# Designing a minibinder for a Methanosarcina tetratricopeptide repeat protein

The site on this tetratricopeptide repeat protein from Methanosarcina posed a problem of mixed chemistry. Leucines and aromatic rings lay among charged and polar groups, so a binder had to cover oily surface without burying a charge that lacked a partner. All structures and effects on binding described here came from prediction, with no laboratory measurement.

Target: MARSKVKNLLLLKQIHSAVTQIKKGKLDKALDTLDKAEKSAKQAKSTDALYYILFTRGGILYSAKEYDRALKTYEKALKVGSELLENDPENTDYQHYMGTTLSNMGNLLRKKGEVDRAVESYSSARKIYSDLITKDPENAVYRSYAGENLNNYGYLLLEVGSPDSACEIQTEAVEIYEKLFEEKPDNLGYQAELSVALSQLGSCLKQQAPEDTESAKKTLERALEMQEKLLTQQPENEKLREATTLTKERLEGL

Starting binder: MSRFAREIKKILEDNMDQPFDLIDAKFIFIKKVIDDQLEAGAVSEEAAEGAREALRYYMRKSRDQR

Predicted starting complex, target first:
């Protein structure tokens, strides 16, 4: 118990080394460092460190487009996170770990075309964040992550032609980010996520009612206006540029 | 600033732009490390508070950049 607590600093430094190696483009070395860190965490019986090592490895593999390996790694992380929660069921940090892992798994499963499993992962993450927000309604971190999961979930639902569910999900995401934007109007991340939620809401409104383009148009035009303003402030943001292109395509398809 | 707080600050700085970390799970583990070191008596209350100040600063900075 006390020995594992003291060793968590050493384990943090090992994880940090792997992050530094990734920044230098040394994928194999970073994975090897994490393998060594995993062995150390197991010997020290540090379940918290083991979870973060697995989460970090999953992220690295995902960025390297090693999707099958990333998924297996996140599945291991879920087992470890479940163990953390069994021992401390009201721990909001462990609940947050689980929500994060499930959201990332939803993204991976979507990229692999495993739609039913992706829906299940996103839905599980949605419930976890709903519970966290109930416990701490003013927590902008929980609200922001809830909204990001909903934006990814709604994107999947649009992709598979489920507009009623997509509209429900995107309405919830818009409500979350509208409040976050109102609280901190200068936060570029909240503006970006709100614009994505609006773009996806406009798209699902069109799918729901193809002959009524007015609501979809207004919603998409607001999204585009926000995205173009954001691009002026962040001209090198490729994720934002891709989202803006998609909104333009959605407008053109009306 | 204590040696412990400087180490935590450096780790936080180096981890700000992880492209594979969609959620700031790193802050949760770093918070755990700080609490564990203080509980184990490995660092003073002053050192732990210095590390917590660094943690709060980078958590806020991360949110502001999202």
């Amino acid at each position: 118990m006390a020995r594992s607590k003291v060793k968590n600093l050493l384990l943090l430094k090992q994880i940090h080394s792997a992050v530094t190696q990734i920044k230098k483009g040394k994928l194999d070395k970073a994975l090897d460092t994490l393998d060594k860190a995993e062995k150390s965490a197991k010997q020290a019986k540090s379940t918290d460190a083991l979870y973060y090592i697995l989460f970090t490895r999953g992220g690295i593999l995902y960025s390297a487009k090693e999707y099958d390996r990333a998924l297996k790694t996140y599945e291991k992380a879920l087992k470890v996170g479940s163990e953390l929660l069994e021992n401390d069921p009201e721990n909001t940090d462990y609940q947050h770990y689980m929500g994060t892992t499930l959201s990332n798994m939803g993204n991976l499963l979507r990229k692999k075309g495993e739609v039913d499993r992706a829906v299940e992962s996103y839905s599980s993450a949605r419930k976890i964040y709903s519970d966290l927000i109930t416990k701490d309604p003013e927590n902008a971190v929980y609200r922001s992550y809830a909204g990001e999961n909903l934006n990814n979930y709604g994107y999947l639902l649009l992709e598979v032609g489920s507009p009623d569910s997509a509209c429900e999900i995107q309405t919830e995401a818009v409500e979350i980010y509208e409040k976050l934007f109102e609280e901190k109007p200068d936060n570029l991340g909240y503006q970006a996520e709100l614009s994505v939620a609006l773009s996806q809401l406009g798209s699902c409104l069109k799918q729901q009612a193809p002959e009524d383009t007015e609501s979809a148009k207004k919603t998409l035009e607001r999204a585009l206006e926000m995205q173009e303003k954001l691009l002026t402030q962040q001209p090198e943001n490729e994720k934002l540029r891709e989202a803006t292109t998609l909104t333009k395509e959605r407008l053109e398809g009306l | 600033m204590s040696r412990f707080a400087r180490e935590i600050k450096k780790i936080l700085e180096d981890n700000m732009d992880q492209p594979f970390d969609l959620i700031d799970a790193k802050f949760i583990f770093i918070k755990k490390v700080i609490d564990d070191q203080l509980e184990a008596g490995a660092v003073s209350e002053e050192a732990a508070e210095g590390a917590r100040e660094a943690l709060r600063y980078y958590m806020r900075k991360s949110r502001d950049q999202r």

The 66-residue binder had three helices. Helix 1 lay against target L9, L12, K13 and H16, while helix 2 ran from target Y145 across F55 and Y52 to K5.

## Round 1: A54V

Binder A54, in helix 3, had no steady contact with the target. Of the starting design and the A54V variant, the better predicted binder was the variant, by a wide margin, and the swap was carried forward.

V54 made no steady contact either. Elsewhere, binder N15 gained a hydrogen bond to target H16 and contact with V19. Binder F20 left target G59 and I60 and formed a backbone hydrogen bond to Y145, while binder R66 stopped packing on that tyrosine. The larger side chain may have adjusted how the binder's helices sat together, acting on the interface indirectly.

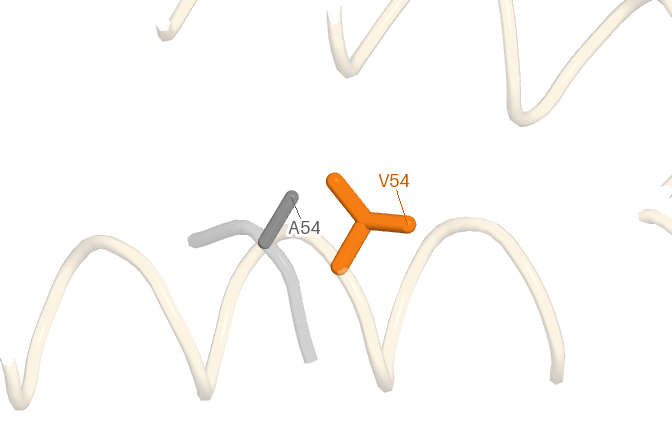
A54V, with the old side chain in gray and the new in orange; target residues, blue in the close-ups, are too distant to appear here. Dashes in these pictures mark polar contacts in a single prediction; only those that persist from model to model count as bonds in the text.

## Round 2: D21N

Binder D21, early in helix 2, packed on target F55 and Y145, hydrogen-bonded to N104 and made a backbone hydrogen bond to Y145. Predicted binding by the D21N variant resembled that of the best design so far, so D21 stayed.

The neutral amide kept all but the N104 bond, and binder K32 lost its salt bridge to target D48. Neither the charge at 21 nor that bond appeared essential.

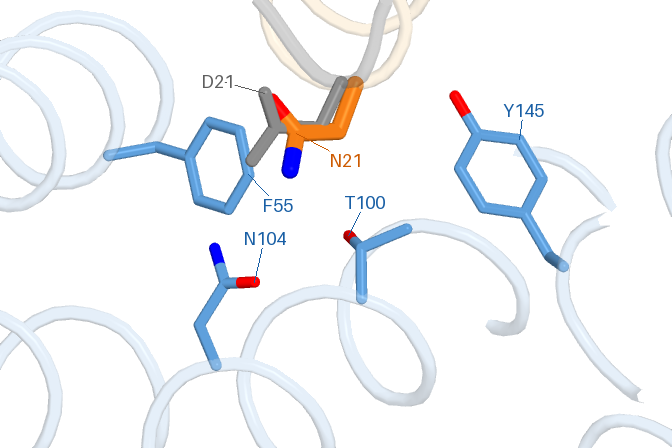
D21N beside target F55, N104 and Y145.

## Round 3: K31R

Binder K31, in helix 2, formed a salt bridge with target D93. Placed in the best design so far, K31R left modelled binding about where it was and was not kept.

Arginine made the same bridge, suggesting that either positive group served this aspartate.

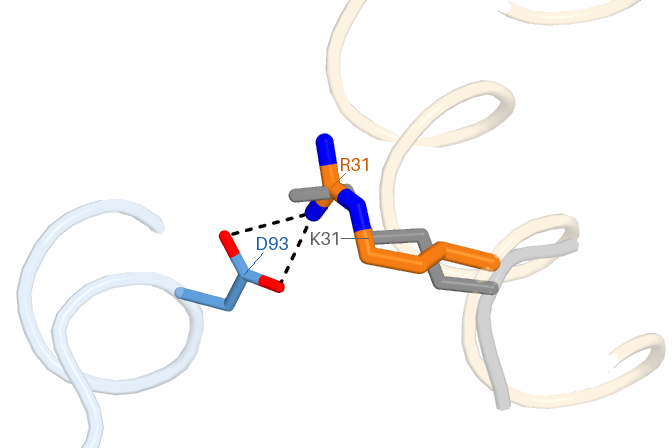
K31R with target D93.

## Round 4: K26I

Binder K26, in helix 2, packed on target Y52. Between the best design so far and the K26I variant, the prediction favored neither, and K26 remained.

Isoleucine touched Y52 and also reached target L12, but binder N15 lost its contacts with H16 and V19, and binder D21 stopped packing on Y145. The added hydrophobic contact may have been offset by those losses.

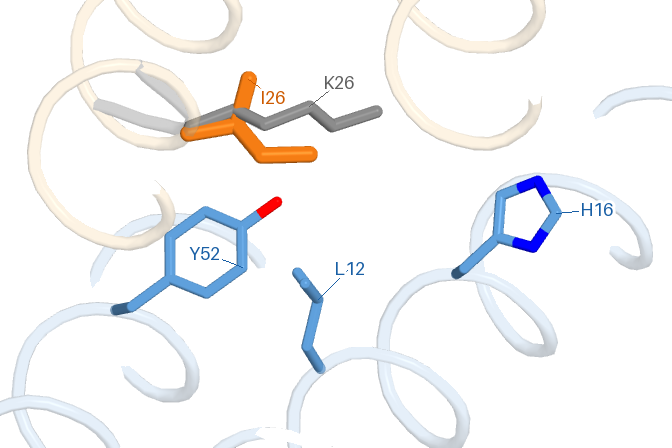
K26I among target L12, H16 and Y52.

## Round 5: K32R

Binder K32, in helix 2, packed on target D48 and formed a salt bridge with it. Computed binding by the K32R variant was comparable to that of the best design so far, which stood.

Arginine lay against D48 without bridging to it, and binder E39 stopped packing on target K5. The salt bridge apparently contributed little.

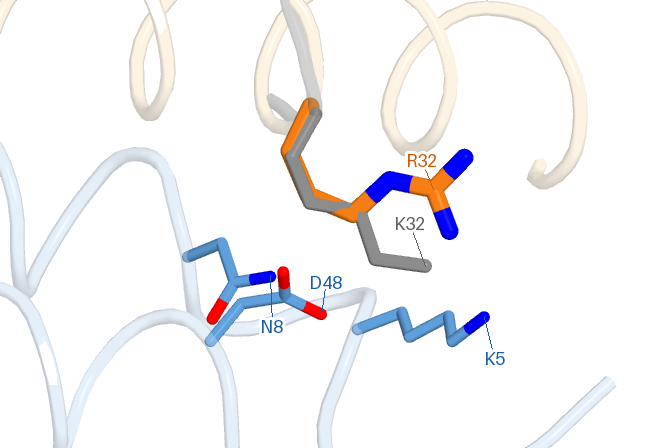
K32R near target K5, N8 and D48.

## Round 6: Q37L

Binder Q37, late in helix 2, packed on target L9 and hydrogen-bonded to the backbone of V6. Introducing Q37L left predicted binding essentially unchanged, and the swap was dropped.

Leucine packed on both V6 and L9, while binder N15 lost contact with target V19. Trading a hydrogen bond for nonpolar contact seemed an even exchange.

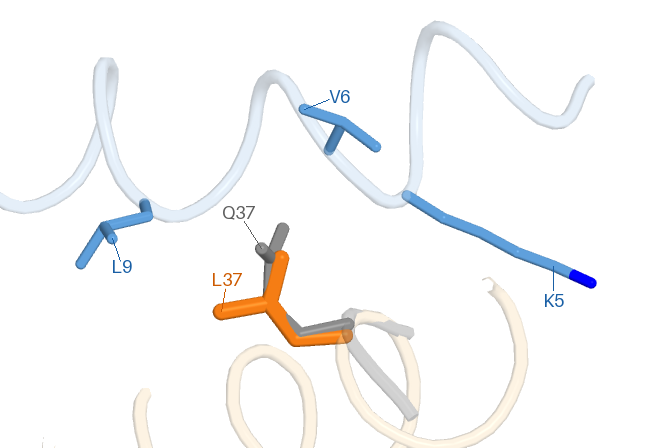
Q37L beside target K5, V6 and L9.

## Round 7: F20Y

Binder F20, at the start of helix 2, made a backbone hydrogen bond to target Y145. Of the best design so far and the F20Y variant, the variant was predicted to bind better, and it took over with V54 and Y20.

Tyrosine kept that bond and gained no partner, so the contacts did not explain the improvement. Its hydroxyl may have suited a partly exposed position.

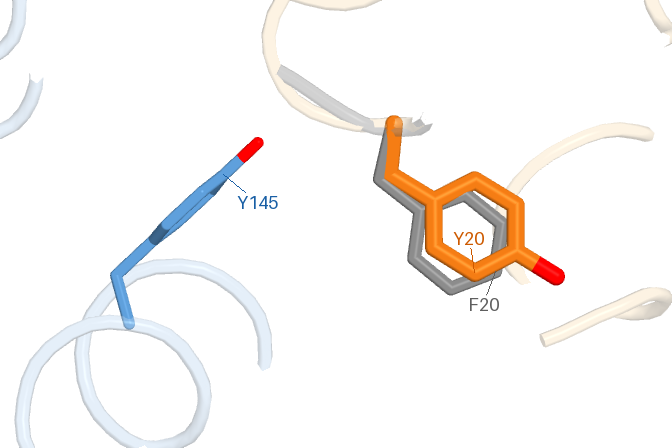
F20Y with target Y145.

## Round 8: I28T

Binder I28, in the middle of helix 2, packed on target D93, H96 and Y97. Modelled binding by the I28T variant roughly matched that of the best design so far, so I28 stayed.

Threonine, also branched but smaller and more polar, retained D93 and Y97 and lost H96. Reaching the histidine was probably unimportant.

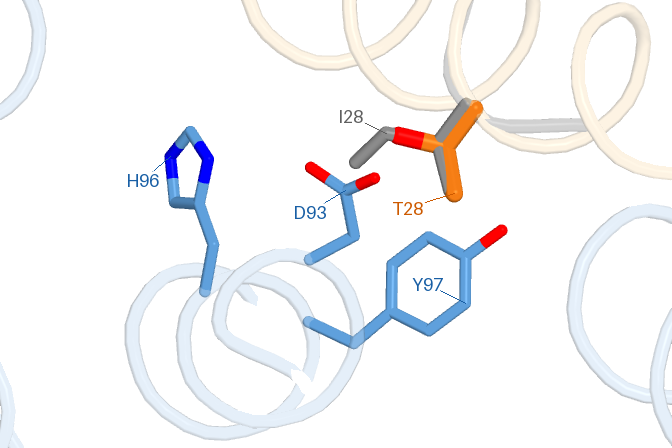
I28T against target D93, H96 and Y97.

## Round 9: F29V

Binder F29, in helix 2, nestled among target N8, L12, D48, A49 and Y52. In the best design so far, F29V shifted predicted binding sharply for the worse and was discarded.

Valine reached only Y52. Binder Q37 gained hydrogen bonds to the backbone of target K5 and V6, which did not make up the loss. The phenyl ring likely filled a pocket between target helices that valine was too short to occupy.

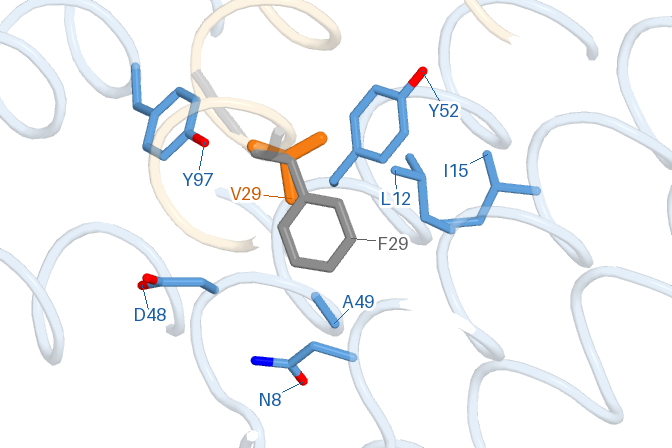
F29V among target N8, L12, D48, A49 and Y52.

## Round 10: D14E/L22Q

Binder D14, in helix 1, packed on and hydrogen-bonded to target H16 and made a backbone hydrogen bond to K23. Binder L22, in helix 2, packed on target F55. Neither D14E/L22Q nor the best design so far emerged as the better predicted binder, and the pair was set aside.

E14 reproduced the aspartate's contacts, and Q22 stayed on F55 while adding a hydrogen bond to its backbone. Both positions seemed tolerant, although opposing effects could have cancelled.

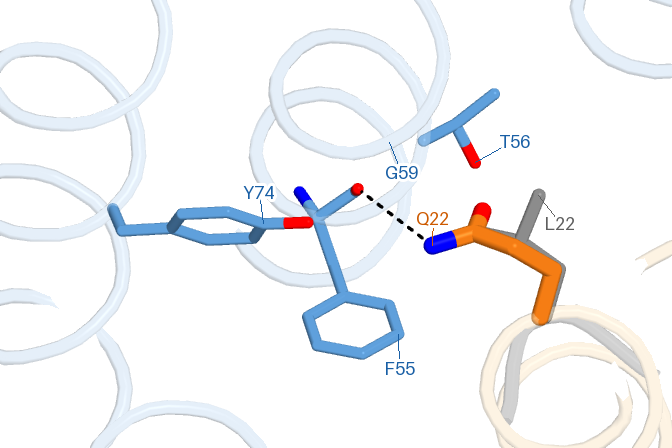
L22Q near target F55, T56 and G59.

## Round 11: L22V

Binder L22, which rested on target F55, was next swapped alone. Computed binding by the L22V variant was similar to that of the best design so far, and leucine was retained.

Valine only grazed target Y52 and F55. Together with the glutamine result, this suggested that close hydrophobic packing at 22 mattered little.

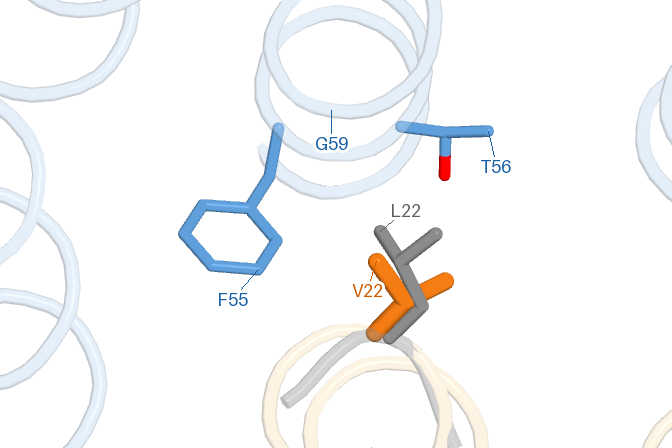
L22V near target F55, T56 and G59.

## Round 12: K26A/Q37M

In the best design so far, binder K26 packed on target Y52 and binder Q37 on target L9. Adding K26A/Q37M shifted predicted binding favorably, and both swaps were carried forward.

A26 still touched Y52 and M37 still touched L9, so no new partner accounted for the gain. Alanine favors helices, and flexible, nonpolar methionine could suit a leucine neighbor. Neither swap was tested alone, so neither could be credited. Simply removing polar groups seemed an incomplete explanation, since K26I and Q37L had each made little difference.

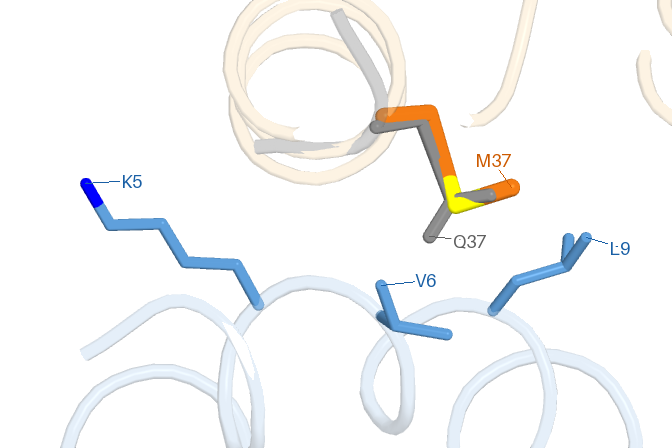
Q37M beside target K5, V6 and L9.

## Round 13: K32M

Binder K32 still packed on target D48 and formed its salt bridge. Between the K32M variant and the best design so far, neither was expected to bind better, so lysine stayed.

Methionine gave up the charge but packed on target N8 as well as D48. As with arginine, the bridge looked dispensable.

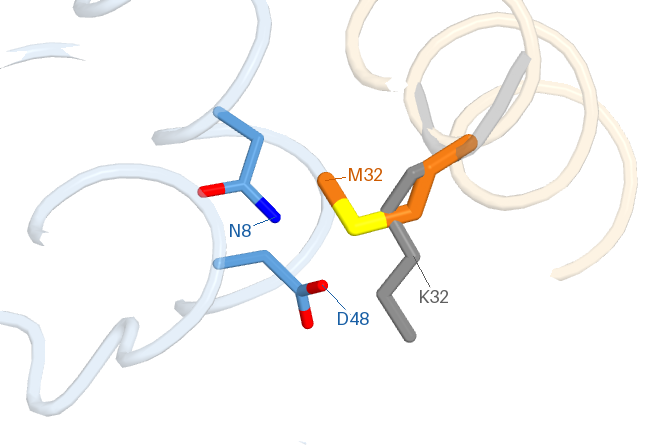
K32M with target N8 and D48.

## Round 14: F29W/V33T

Binder F29 sat among target N8, L12, D48, A49 and Y52, and binder V33, a turn further along, packed on N8, L9 and L12. Predicted binding by the F29W/V33T variant trailed that of the best design so far, and the pair was rejected.

Tryptophan kept the phenylalanine's partners, reached target L11 and hydrogen-bonded to the backbone of N8. Threonine lost L12. Binder A40 gained contact with target A2, but binder A26 left Y52 and binder E39 stopped packing on K5. The larger ring may have displaced the helix, or the threonine hydroxyl may have suited the leucines poorly; the two effects could not be separated.

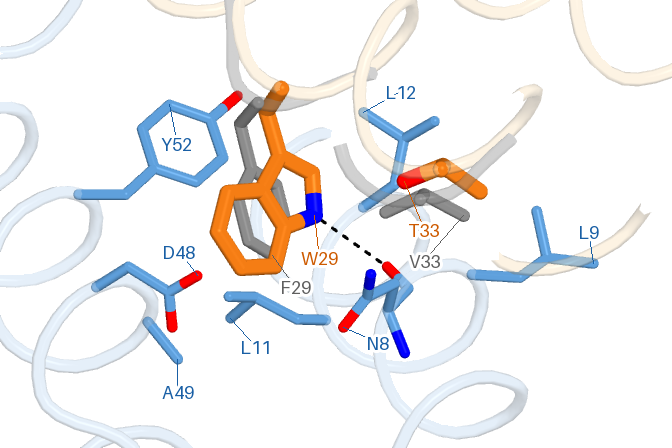
F29W/V33T among target N8, L9, L11, L12, D48, A49 and Y52.

## Round 15: K32I

Binder K32 again began with its packing and salt bridge to target D48. Placed in the best design so far, K32I left computed binding much as it was and was not adopted.

Isoleucine only packed on D48. Like arginine and methionine, it suggested that touching the aspartate sufficed without an ion pair.

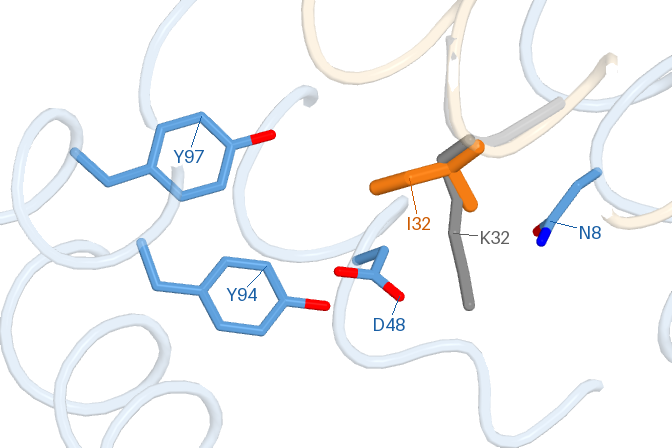
K32I near target N8, D48, Y94 and Y97.

## What the predictions favored

The best design overall came from round 12 and carried F20Y/K26A/Q37M/A54V. It was predicted to bind far better than the start, with a confidently modelled interface.

Final binder: MSRFAREIKKILEDNMDQPYDLIDAAFIFIKKVIDDMLEAGAVSEEAAEGAREVLRYYMRKSRDQR

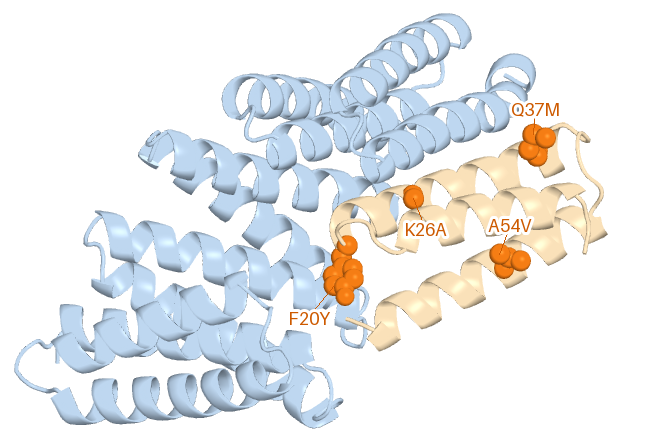
The final complex, with the target in pale blue, the binder in pale orange and side chains that differ from the start as orange spheres.

Binder helix 2 carried most of the interface. The predictions favored phenylalanine at 29, in the pocket formed by target N8, L12, D48, A49 and Y52, with V33 beside it on L9 and L12. They also favored tyrosine at 20, small A26 on target Y52 together with nonpolar M37 on L9, and valine at 54, away from the interface.

Binder positions 21, 22, 28 and 32 tolerated the alternatives tried, as did 14 in a paired swap, and 31 accepted either positive residue opposite target D93. Binder F4, I11 and I30 covered target leucines, and binder E7 and E39 paired with target K13 and K5, but their importance went untested.

The predictions argued against shrinking F29 to valine and against combining tryptophan at 29 with threonine at 33. An extra contact or hydrogen bond was not in itself a sign of better predicted binding.